Biochemist: A histidine sits in a loop just beyond a helix, at a site otherwise rich in tyrosines. The target is an Smr domain-containing protein from an unclassified Chloroflexota bacterium, and the binder is an antibody Fv, numbered sequentially along each chain.

Target: MRRKQRSKTLPSVIRTGIYSSESAGLELDLHRLTIDEALPKVDQFLYDAYVSRVYSVRIVHGKGTGVLRSAVRGYLPQHHLVKSFRLAGREEGGVGVTIVKLVDK

Starting design: VH: EVQLVESGGGLVQPGGSLRLSCAASGFTISDYKIHWVRQAPGKGLEWVASINIRFGIKYYADSVKGRFTISADTSKNTAYLQMNSLRAEDTAVYYCARNKKDLRLDYWGQGTLVTVSS VL: DIQMTQSPSSLSASVGDRVTITCRASQSIVEFLAWYQQKPGKAPKLLIYSADTLQSGVPSRFSGSRSGTDFTLTISSLQPEDFATYYCQQSGGYKWTFGQGTKVEIK

Here is the predicted structure of the unmutated complex.
Amino acid sequence: MRRKQRSKTLPSVIRTGIYSSESAGLELDLHRLTIDEALPKVDQFLYDAYVSRVYSVRIVHGKGTGVLRSAVRGYLPQHHLVKSFRLAGREEGGVGVTIVKLVDK
Amino acid sequence: EVQLVESGGGLVQPGGSLRLSCAASGFTISDYKIHWVRQAPGKGLEWVASINIRFGIKYYADSVKGRFTISADTSKNTAYLQMNSLRAEDTAVYYCARNKKDLRLDYWGQGTLVTVSS
Amino acid sequence: DIQMTQSPSSLSASVGDRVTITCRASQSIVEFLAWYQQKPGKAPKLLIYSADTLQSGVPSRFSGSRSGTDFTLTISSLQPEDFATYYCQQSGGYKWTFGQGTKVEIK
């Protein structure tokens, strides 16, 4: 069961909005961040989303050289709140975006 | 056999610095998170800091942020806690402990005493 | 930060008694709570993790349970070696916190 997002718990780099037919959730934009800057923000973003009862989120890492994308996607399996993740489809922002599903119990 | 051994504690004046070491054996620390937990004399346990060594993700309790730095040297299989600008309230036994994905501190060191006193 | 309110602060009980210790989290931590036992002069020892999973080598008289943000450690039949201080610890947030501890004294 999907629950409504509470408005006060969003991180400073998070944008909200409707991005696809399946997802109206939180987004974290990692453009122009180094890996060392990005991974702690990803980690905190997942906790903040979970506390806000948002269980499907978007991480924007870009296409570029793929370095940031690979670092983020290598980290996600280590996080205990992550249930699954996949690259976004064409209508969801494309391969510059990773969709993350969180545990919901 | 899994083992964690802390060292580097001692007596130091307020404003001073110490570096604690947490030497690990029986496992590779880069596969784990390392935590520092302290206990002031006669008091309860207080979480201090953590490091996810493989990914370089570090967290600190508000009471130590800006003064303490957690780090690791994977070639020595050792984690560190650099403690600067020490205060009397930092007096405690400092433990290191590990966890993996399941969020349990399953192994702890014996602790090392830090005393901050004039 | 997630606060853990542990009760009682201390208790006295007889060998064979059922002992219950409670922790309440200030917000949801799902099942990410552990219980530790600490004897004087020793490092803490893990008893229970994920709210109700018994750590290997821990006697079955120890059990954990969860109801929402309320967590309970139960010792079904207190033994002399169970004299110790017990701590809960949450790992639901990125900063971890412990309860203040419960000292269990044998009458």
């Amino acid at each position: 069961m999907r629950r409504k997002q509470r408005s006060k718990t969003l991180p400073s780099v998070i944008r909200t909005g409707i991005y696809s037919s399946e997802s109206a959730g939180l987004e974290l934009d990692l453009h122009r961040l180094t890996i060392d800057e990005a991974l702690p923000k990803v980690d905190q973003f997942l906790y903040d989303a979970y506390v806000s009862r948002v269980y499907s989120v978007r991480i924007v890492h870009g296409k570029g050289t793929g370095v940031l994308r690979s670092a983020v996607r290598g980290y996600l399996p280590q996080h205990h709140l992550v249930k699954s993740f996949r690259l976004a489809g064409r209508e969801e922002g494309g391969v510059g975006v990773t969709i993350v599903k969180l545990v919901d119990k | 056999e899994v083992q964690l051994v802390e060292s580097g504690g001692g007596l130091v004046q307020p404003g001073g610095s110490l570096r604690l070491s947490c030497a690990a054996s029986g496992f590779t620390i880069s596969d784990y998170k390392i935590h520092w937990v302290r206990q002031a004399p006669g008091k309860g346990l207080e979480w201090v800091a953590s490091i996810n060594i493989r990914f370089g993700i570090k967290y600190y309790a508000d009471s130590v942020k800006g003064r303490f730095t957690i780090s690791a040297d994977t070639s020595k299989n050792t984690a560190y806690l650099q403690m600067n600008s020490l205060r009397a309230e930092d007096t405690a036994v400092y433990y290191c402990a590990r966890n993996k994905k399941d969020l349990r501190l399953d192994y702890w060191g014996q602790g090392t005493l830090v005393t901050v006193s004039s | 930060d997630i606060q853990m309110t542990q009760s009682p602060s201390s208790l006295s009980a007889s060998v064979g008694d059922r002992v219950t210790i409670t922790c309440r989290a200030s917000q949801s931590i799902v099942e990410f709570l552990a219980w530790y036992q600490q004897k004087p002069g020793k490092a803490p020892k893990l008893l229970i993790y994920s709210a109700d999973t018994l750590q290997s080598g821990v006697p079955s008289r120890f059990s954990g349970s969860r109801s929402g943000t309320d967590f309970t450690l139960t010792i079904s039949s207190l033994q002399p070696e169970d004299f110790a201080t017990y701590y809960c610890q949450q790992s639901g947030g990125y900063k971890w916190t412990f309860g203040q501890g419960t000292k269990v004294e044998i009458k």

Structural biologist: Every structure and binding outcome here is a computer prediction, not a measurement. Residues I label heavy-chain or light-chain are the binder's, and the rest are the target's.

Biochemist: How does light-chain E31D change affinity for the target?

Structural biologist: It is predicted to stay about the same. Light-chain E31, in CDR-L1, only grazes K105, and the shorter aspartate holds no steady contact, so there seems little to lose. The starting design stays.

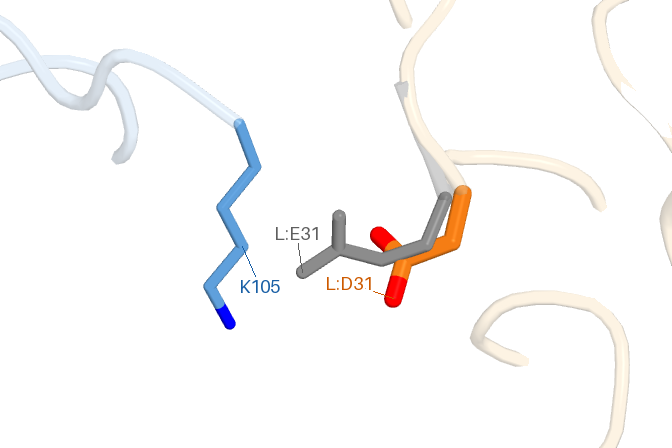
Light-chain E31D near K105, with the old side chain gray, the new one orange and the target blue. Dashes in these pictures mark polar contacts in a single prediction; a bond that most other predictions lack is treated as absent in the text.

Biochemist: Is heavy-chain F55N+I57W, together with light-chain F32W, expected to increase affinity?

Structural biologist: No; a large decrease is expected. Heavy-chain F55 and I57 in CDR-H2 cover L39 and Y75, while light-chain F32 rests on H80 and L81. The variant cannot be placed reliably, and no single replacement can be blamed.

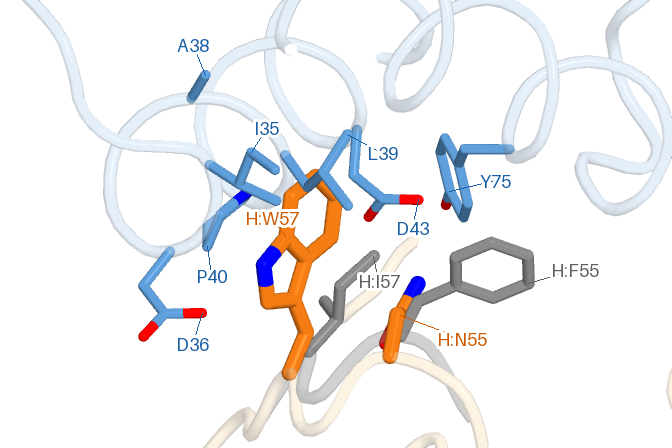
Heavy-chain F55N+I57W overlaid on the earlier pose, near L39, P40, D43 and Y75.

Biochemist: Predict the effect of heavy-chain R54G on complex formation.

Structural biologist: It is predicted to be essentially unaffected. This CDR-H2 arginine merely brushes Q78. Glycine gives that up, while heavy-chain K101 gains packing on Q78. The replacement is not kept.

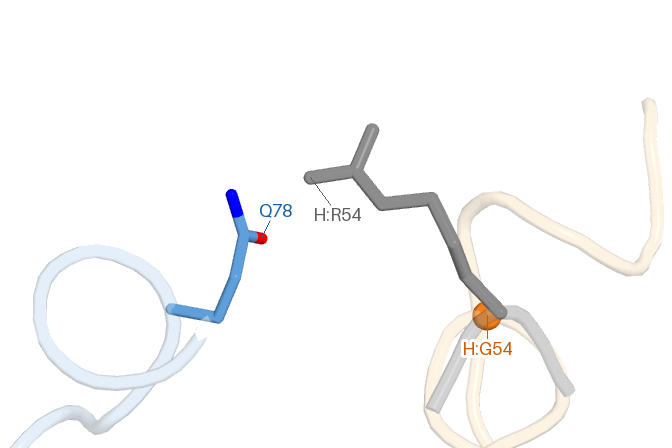
Heavy-chain R54G near Q78.

Biochemist: True or false: light-chain V30T+G93Y+Y94L strengthens binding.

Structural biologist: False; predicted binding is much weaker. Beforehand, light-chain V30 lies against Y50, and in CDR-L3, light-chain G93 skims Y47 while light-chain Y94 meets Q44 and Y47. Afterwards no convincing pose emerges, and this trial cannot separate the three effects.

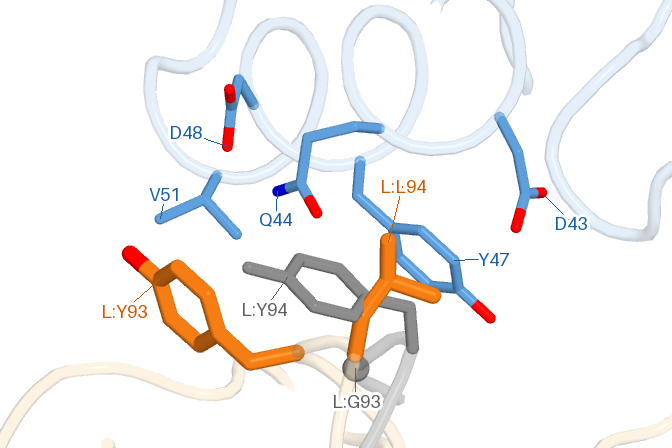
Light-chain G93Y+Y94L near D43, Q44, Y47 and V51.

Biochemist: What does heavy-chain I57V do to affinity?

Structural biologist: It is predicted to raise it, making this the working design. Valine, one carbon smaller, keeps the hydrophobic contacts with L39 and Y75. Heavy-chain N52 gains a hydrogen bond to Q78 and light-chain I2 reaches Y47, though heavy-chain Y59 leaves Q44. Perhaps the smaller side chain lets the antibody settle differently.

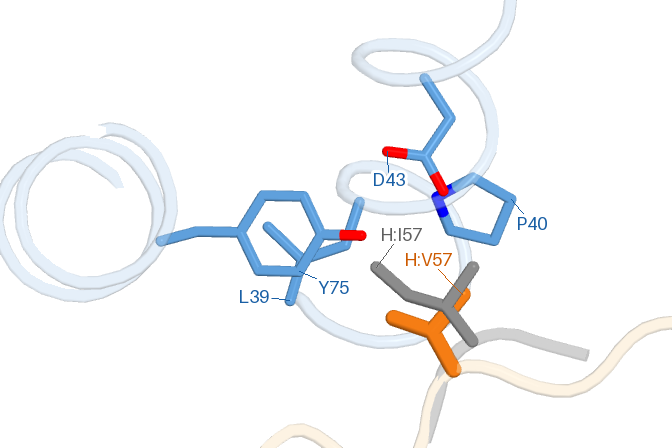
Heavy-chain I57V near L39, P40, D43 and Y75.

Biochemist: On this background, is light-chain E31D expected to increase affinity?

Structural biologist: No; little change is expected, so it is not adopted. The glutamate here just reaches Y50, whereas aspartate forms a salt bridge with K105. That lysine ends the target sequence, where mobility and water may make an ion pair worth little.

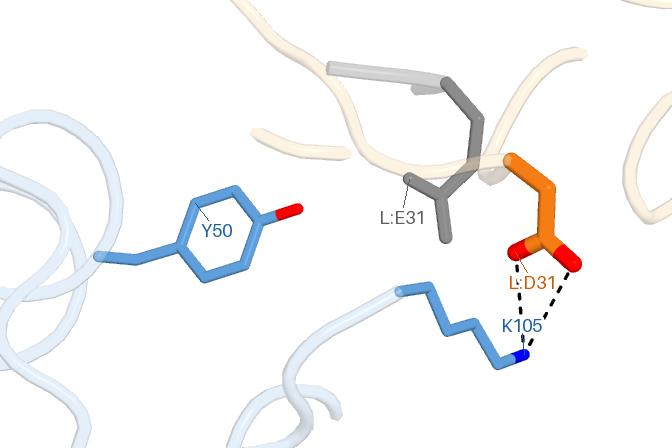
Light-chain E31D near Y50 and K105.

Biochemist: Predict the outcome of light-chain G93M.

Structural biologist: Complex formation is predicted to be strongly disfavoured. Where glycine hardly meets Y47, methionine packs against Y47, Y50 and V51. However, the heavy-chain N52 bond to Q78 and the light-chain I2 contact with Y47 disappear. The added bulk may shift the whole antibody.

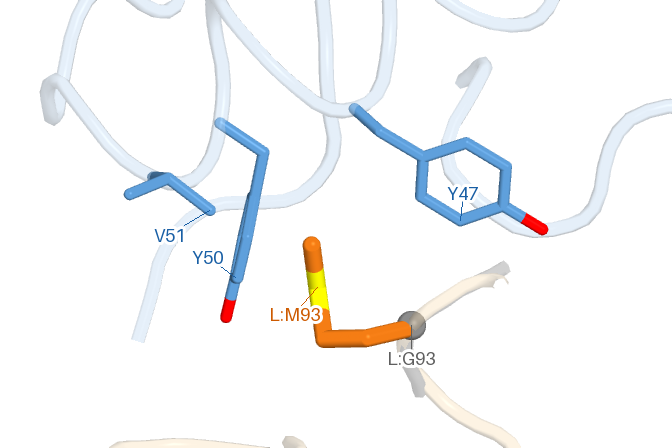
Light-chain G93M near Y47, Y50 and V51, with the old binder overlaid on the new pose.

Biochemist: True or false: light-chain G93E strengthens binding.

Structural biologist: False; modelled binding is far weaker, with no dependable pose. Both a nonpolar and a charged side chain fare badly beside Y47, which suggests a need for glycine's small size or backbone freedom.

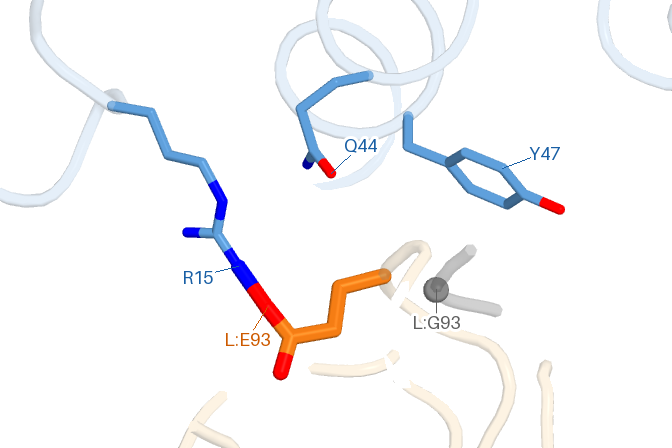
Light-chain G93E near R15, Q44 and Y47.

Biochemist: How does the neighbouring light-chain G92S change affinity?

Structural biologist: It is predicted to lower it sharply. This glycine also makes only glancing contact with Y47, yet even serine leaves the pose uncertain. It may be shaping CDR-L3 more than gripping the target.

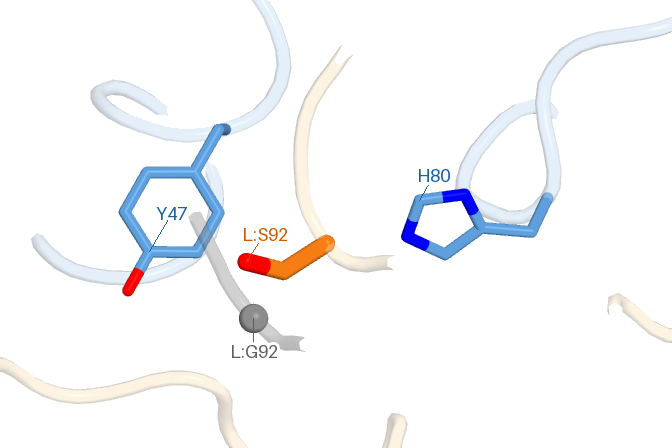
Light-chain G92S near Y47 and H80.

Biochemist: Should we expect higher affinity from light-chain F32V?

Structural biologist: No; a large drop is expected. In the working design, this CDR-L1 ring spans Y50, H80 and L81, linking a target helix to a loop. Valine is probably too short to do that, and no trustworthy pose remains.

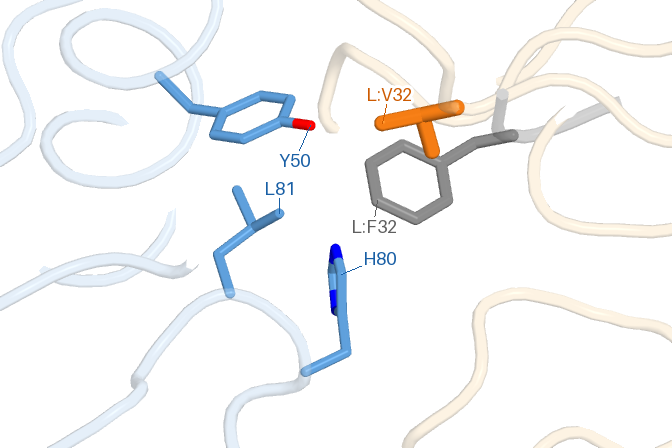
Light-chain F32V near Y50, H80 and L81.

Biochemist: Predict how heavy-chain F55V affects complex formation.

Structural biologist: It is predicted to be heavily disfavoured. Phenylalanine lies across L39, G74, Y75 and Q78, where the absence of a side chain on G74 may make room for a flat ring. With valine the docking becomes uncertain, suggesting that hydrophobicity without breadth is insufficient.

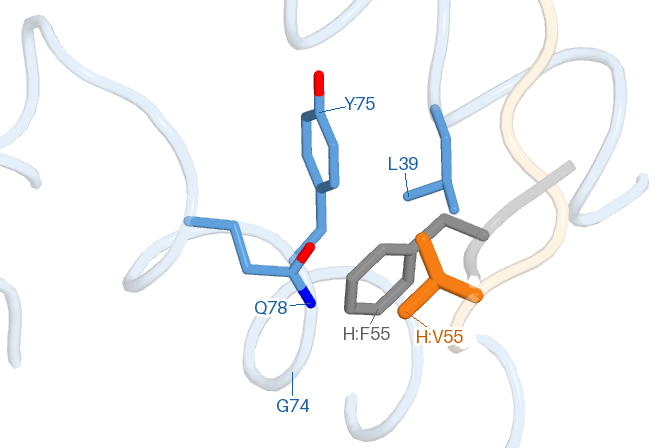
Heavy-chain F55V near L39, G74, Y75 and Q78.

Biochemist: True or false: heavy-chain L103H strengthens binding.

Structural biologist: False; predicted binding falls steeply. The CDR-H3 leucine packs against H80, and histidine keeps that contact while adding a hydrogen bond to it. The contacts don't explain the loss, though shielding a polar ring from water could be costly.

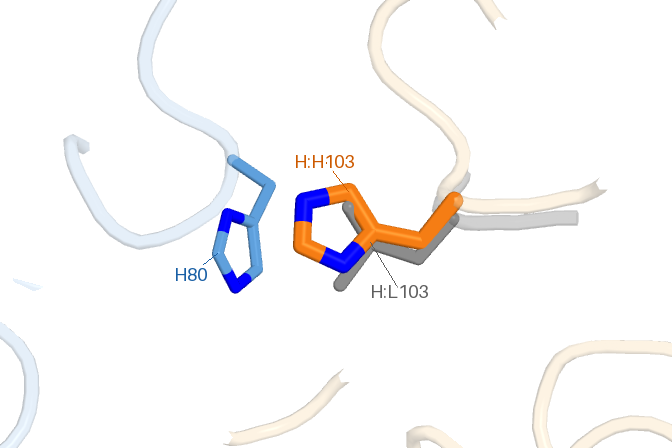
Heavy-chain L103H near H80.

Biochemist: How does light-chain G92N change affinity?

Structural biologist: It is predicted to lower it greatly, with no reliable pose. Asparagine often tolerates the backbone angles glycine adopts, yet it fares as serine does. Space near Y47 may also be limiting.

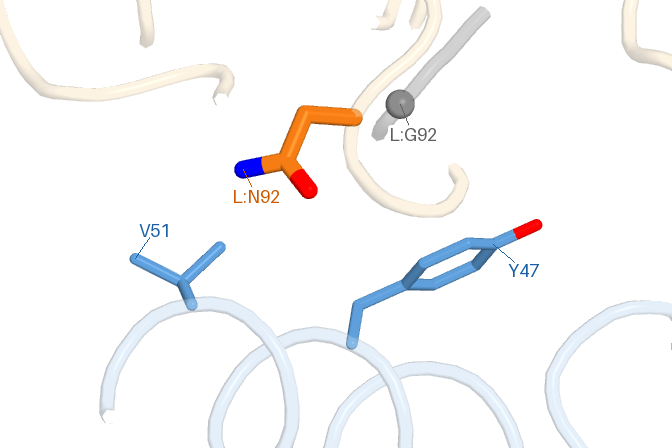
Light-chain G92N near Y47 and V51.

Biochemist: Is heavy-chain N52G expected to increase affinity?

Structural biologist: No; essentially no change is expected, and the working design stands. CDR-H2 loses its hydrogen bond to Q78, and light-chain I2 leaves Y47. Possibly in compensation, light-chain V30 reaches V51, light-chain E31 hydrogen-bonds to Y50, and the light-chain G92 backbone bonds to Y47.

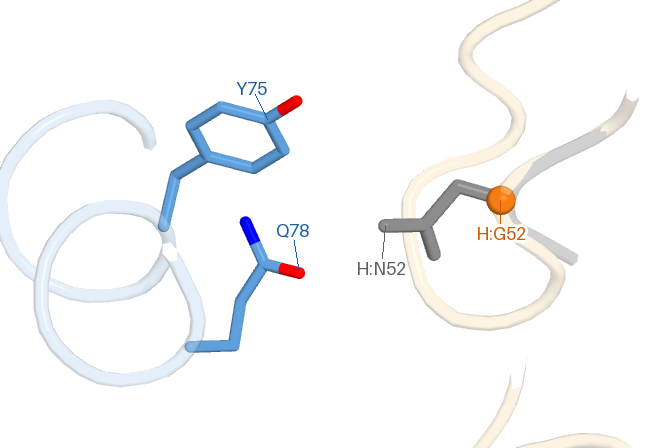
Heavy-chain N52G near Y75 and Q78.

Biochemist: Predict the outcome of light-chain Y94L by itself.

Structural biologist: Complex formation is predicted to be favoured, and this becomes the working design. Tyrosine contacts D43, Q44 and Y47 and hydrogen-bonds to Q44; leucine keeps only the packing on D43 and Q44. Heavy-chain K101 gains H80 and light-chain E31 bonds to Y50, while heavy-chain Y59 stops packing on D43 and light-chain I2 on Y47. A smaller residue may allow better seating. The earlier light-chain triple therefore probably suffers from its other replacements, most plausibly G93Y.

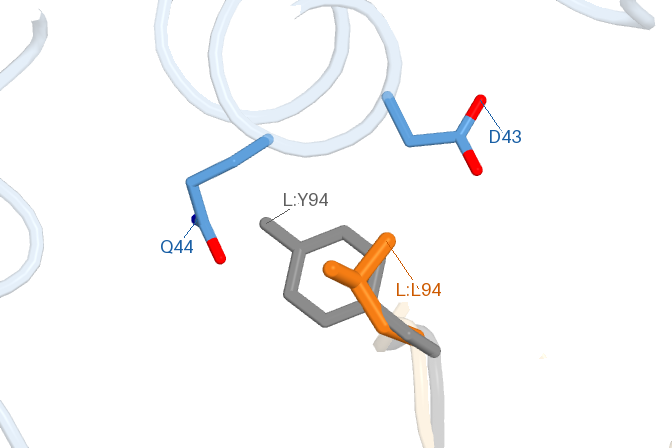
Light-chain Y94L near D43 and Q44, with the old binder overlaid on the new pose.

Biochemist: True or false: heavy-chain I53V with light-chain S28L+L94N strengthens binding.

Structural biologist: True; predicted binding improves, and all three are carried forward. Heavy-chain position 53 has no steady contact either way. Light-chain L28 retains serine's backbone hydrogen bond to Y47 and adds nonpolar packing on V51. Light-chain N94 trades leucine's packing for a hydrogen bond to Q44, a natural pairing of amides. Heavy-chain Y59 also gains packing on P40, light-chain E31 on Y50, and light-chain F32 on Y47. The credit cannot be divided.

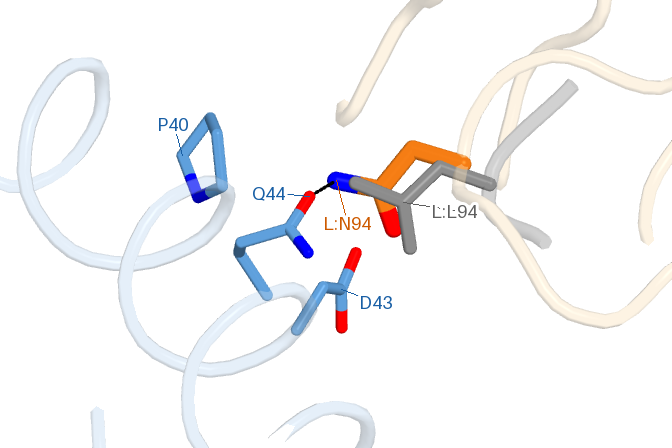
Light-chain L94N near P40, D43 and Q44.

Biochemist: Which design comes out best?

Structural biologist: That one, carrying heavy-chain I53V+I57V and light-chain S28L+Y94N relative to the start. Its predicted binding is far better than the starting design's, and its interface is modelled with confidence.

Final design: VH: EVQLVESGGGLVQPGGSLRLSCAASGFTISDYKIHWVRQAPGKGLEWVASINVRFGVKYYADSVKGRFTISADTSKNTAYLQMNSLRAEDTAVYYCARNKKDLRLDYWGQGTLVTVSS VL: DIQMTQSPSSLSASVGDRVTITCRASQLIVEFLAWYQQKPGKAPKLLIYSADTLQSGVPSRFSGSRSGTDFTLTISSLQPEDFATYYCQQSGGNKWTFGQGTKVEIK

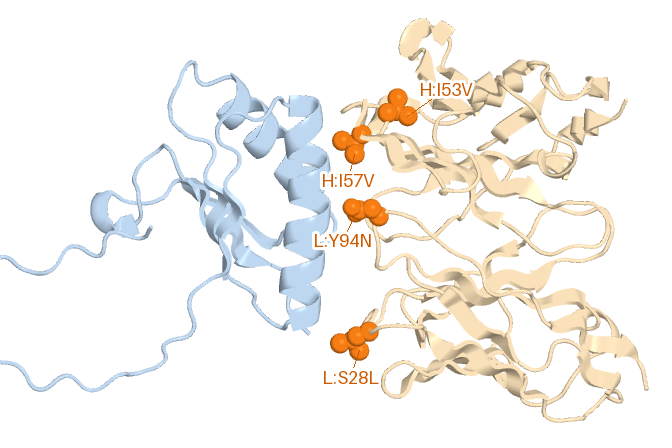
The final complex, with the target pale blue, the binder pale orange and the changed side chains as orange spheres.

Biochemist: So what does this target want from a binder?

Structural biologist: The predictions favor two aromatic anchors: heavy-chain F55 over L39, G74, Y75 and Q78, and light-chain F32 against Y47, Y50, H80 and L81. Around them they favor modest nonpolar side chains, with valine at heavy-chain 57 and leucine at heavy-chain 103, and something smaller than tyrosine at light-chain 94 facing Q44. The best design also has hydrogen bonds from heavy-chain Y59 to D43 and heavy-chain K101 to the P77 backbone, though neither position is varied.

They argue against shrinking either anchor to valine, putting histidine at heavy-chain 103, or replacing the glycines at light-chain 92 and 93. An extra hydrogen bond or salt bridge does not by itself bring better predicted binding.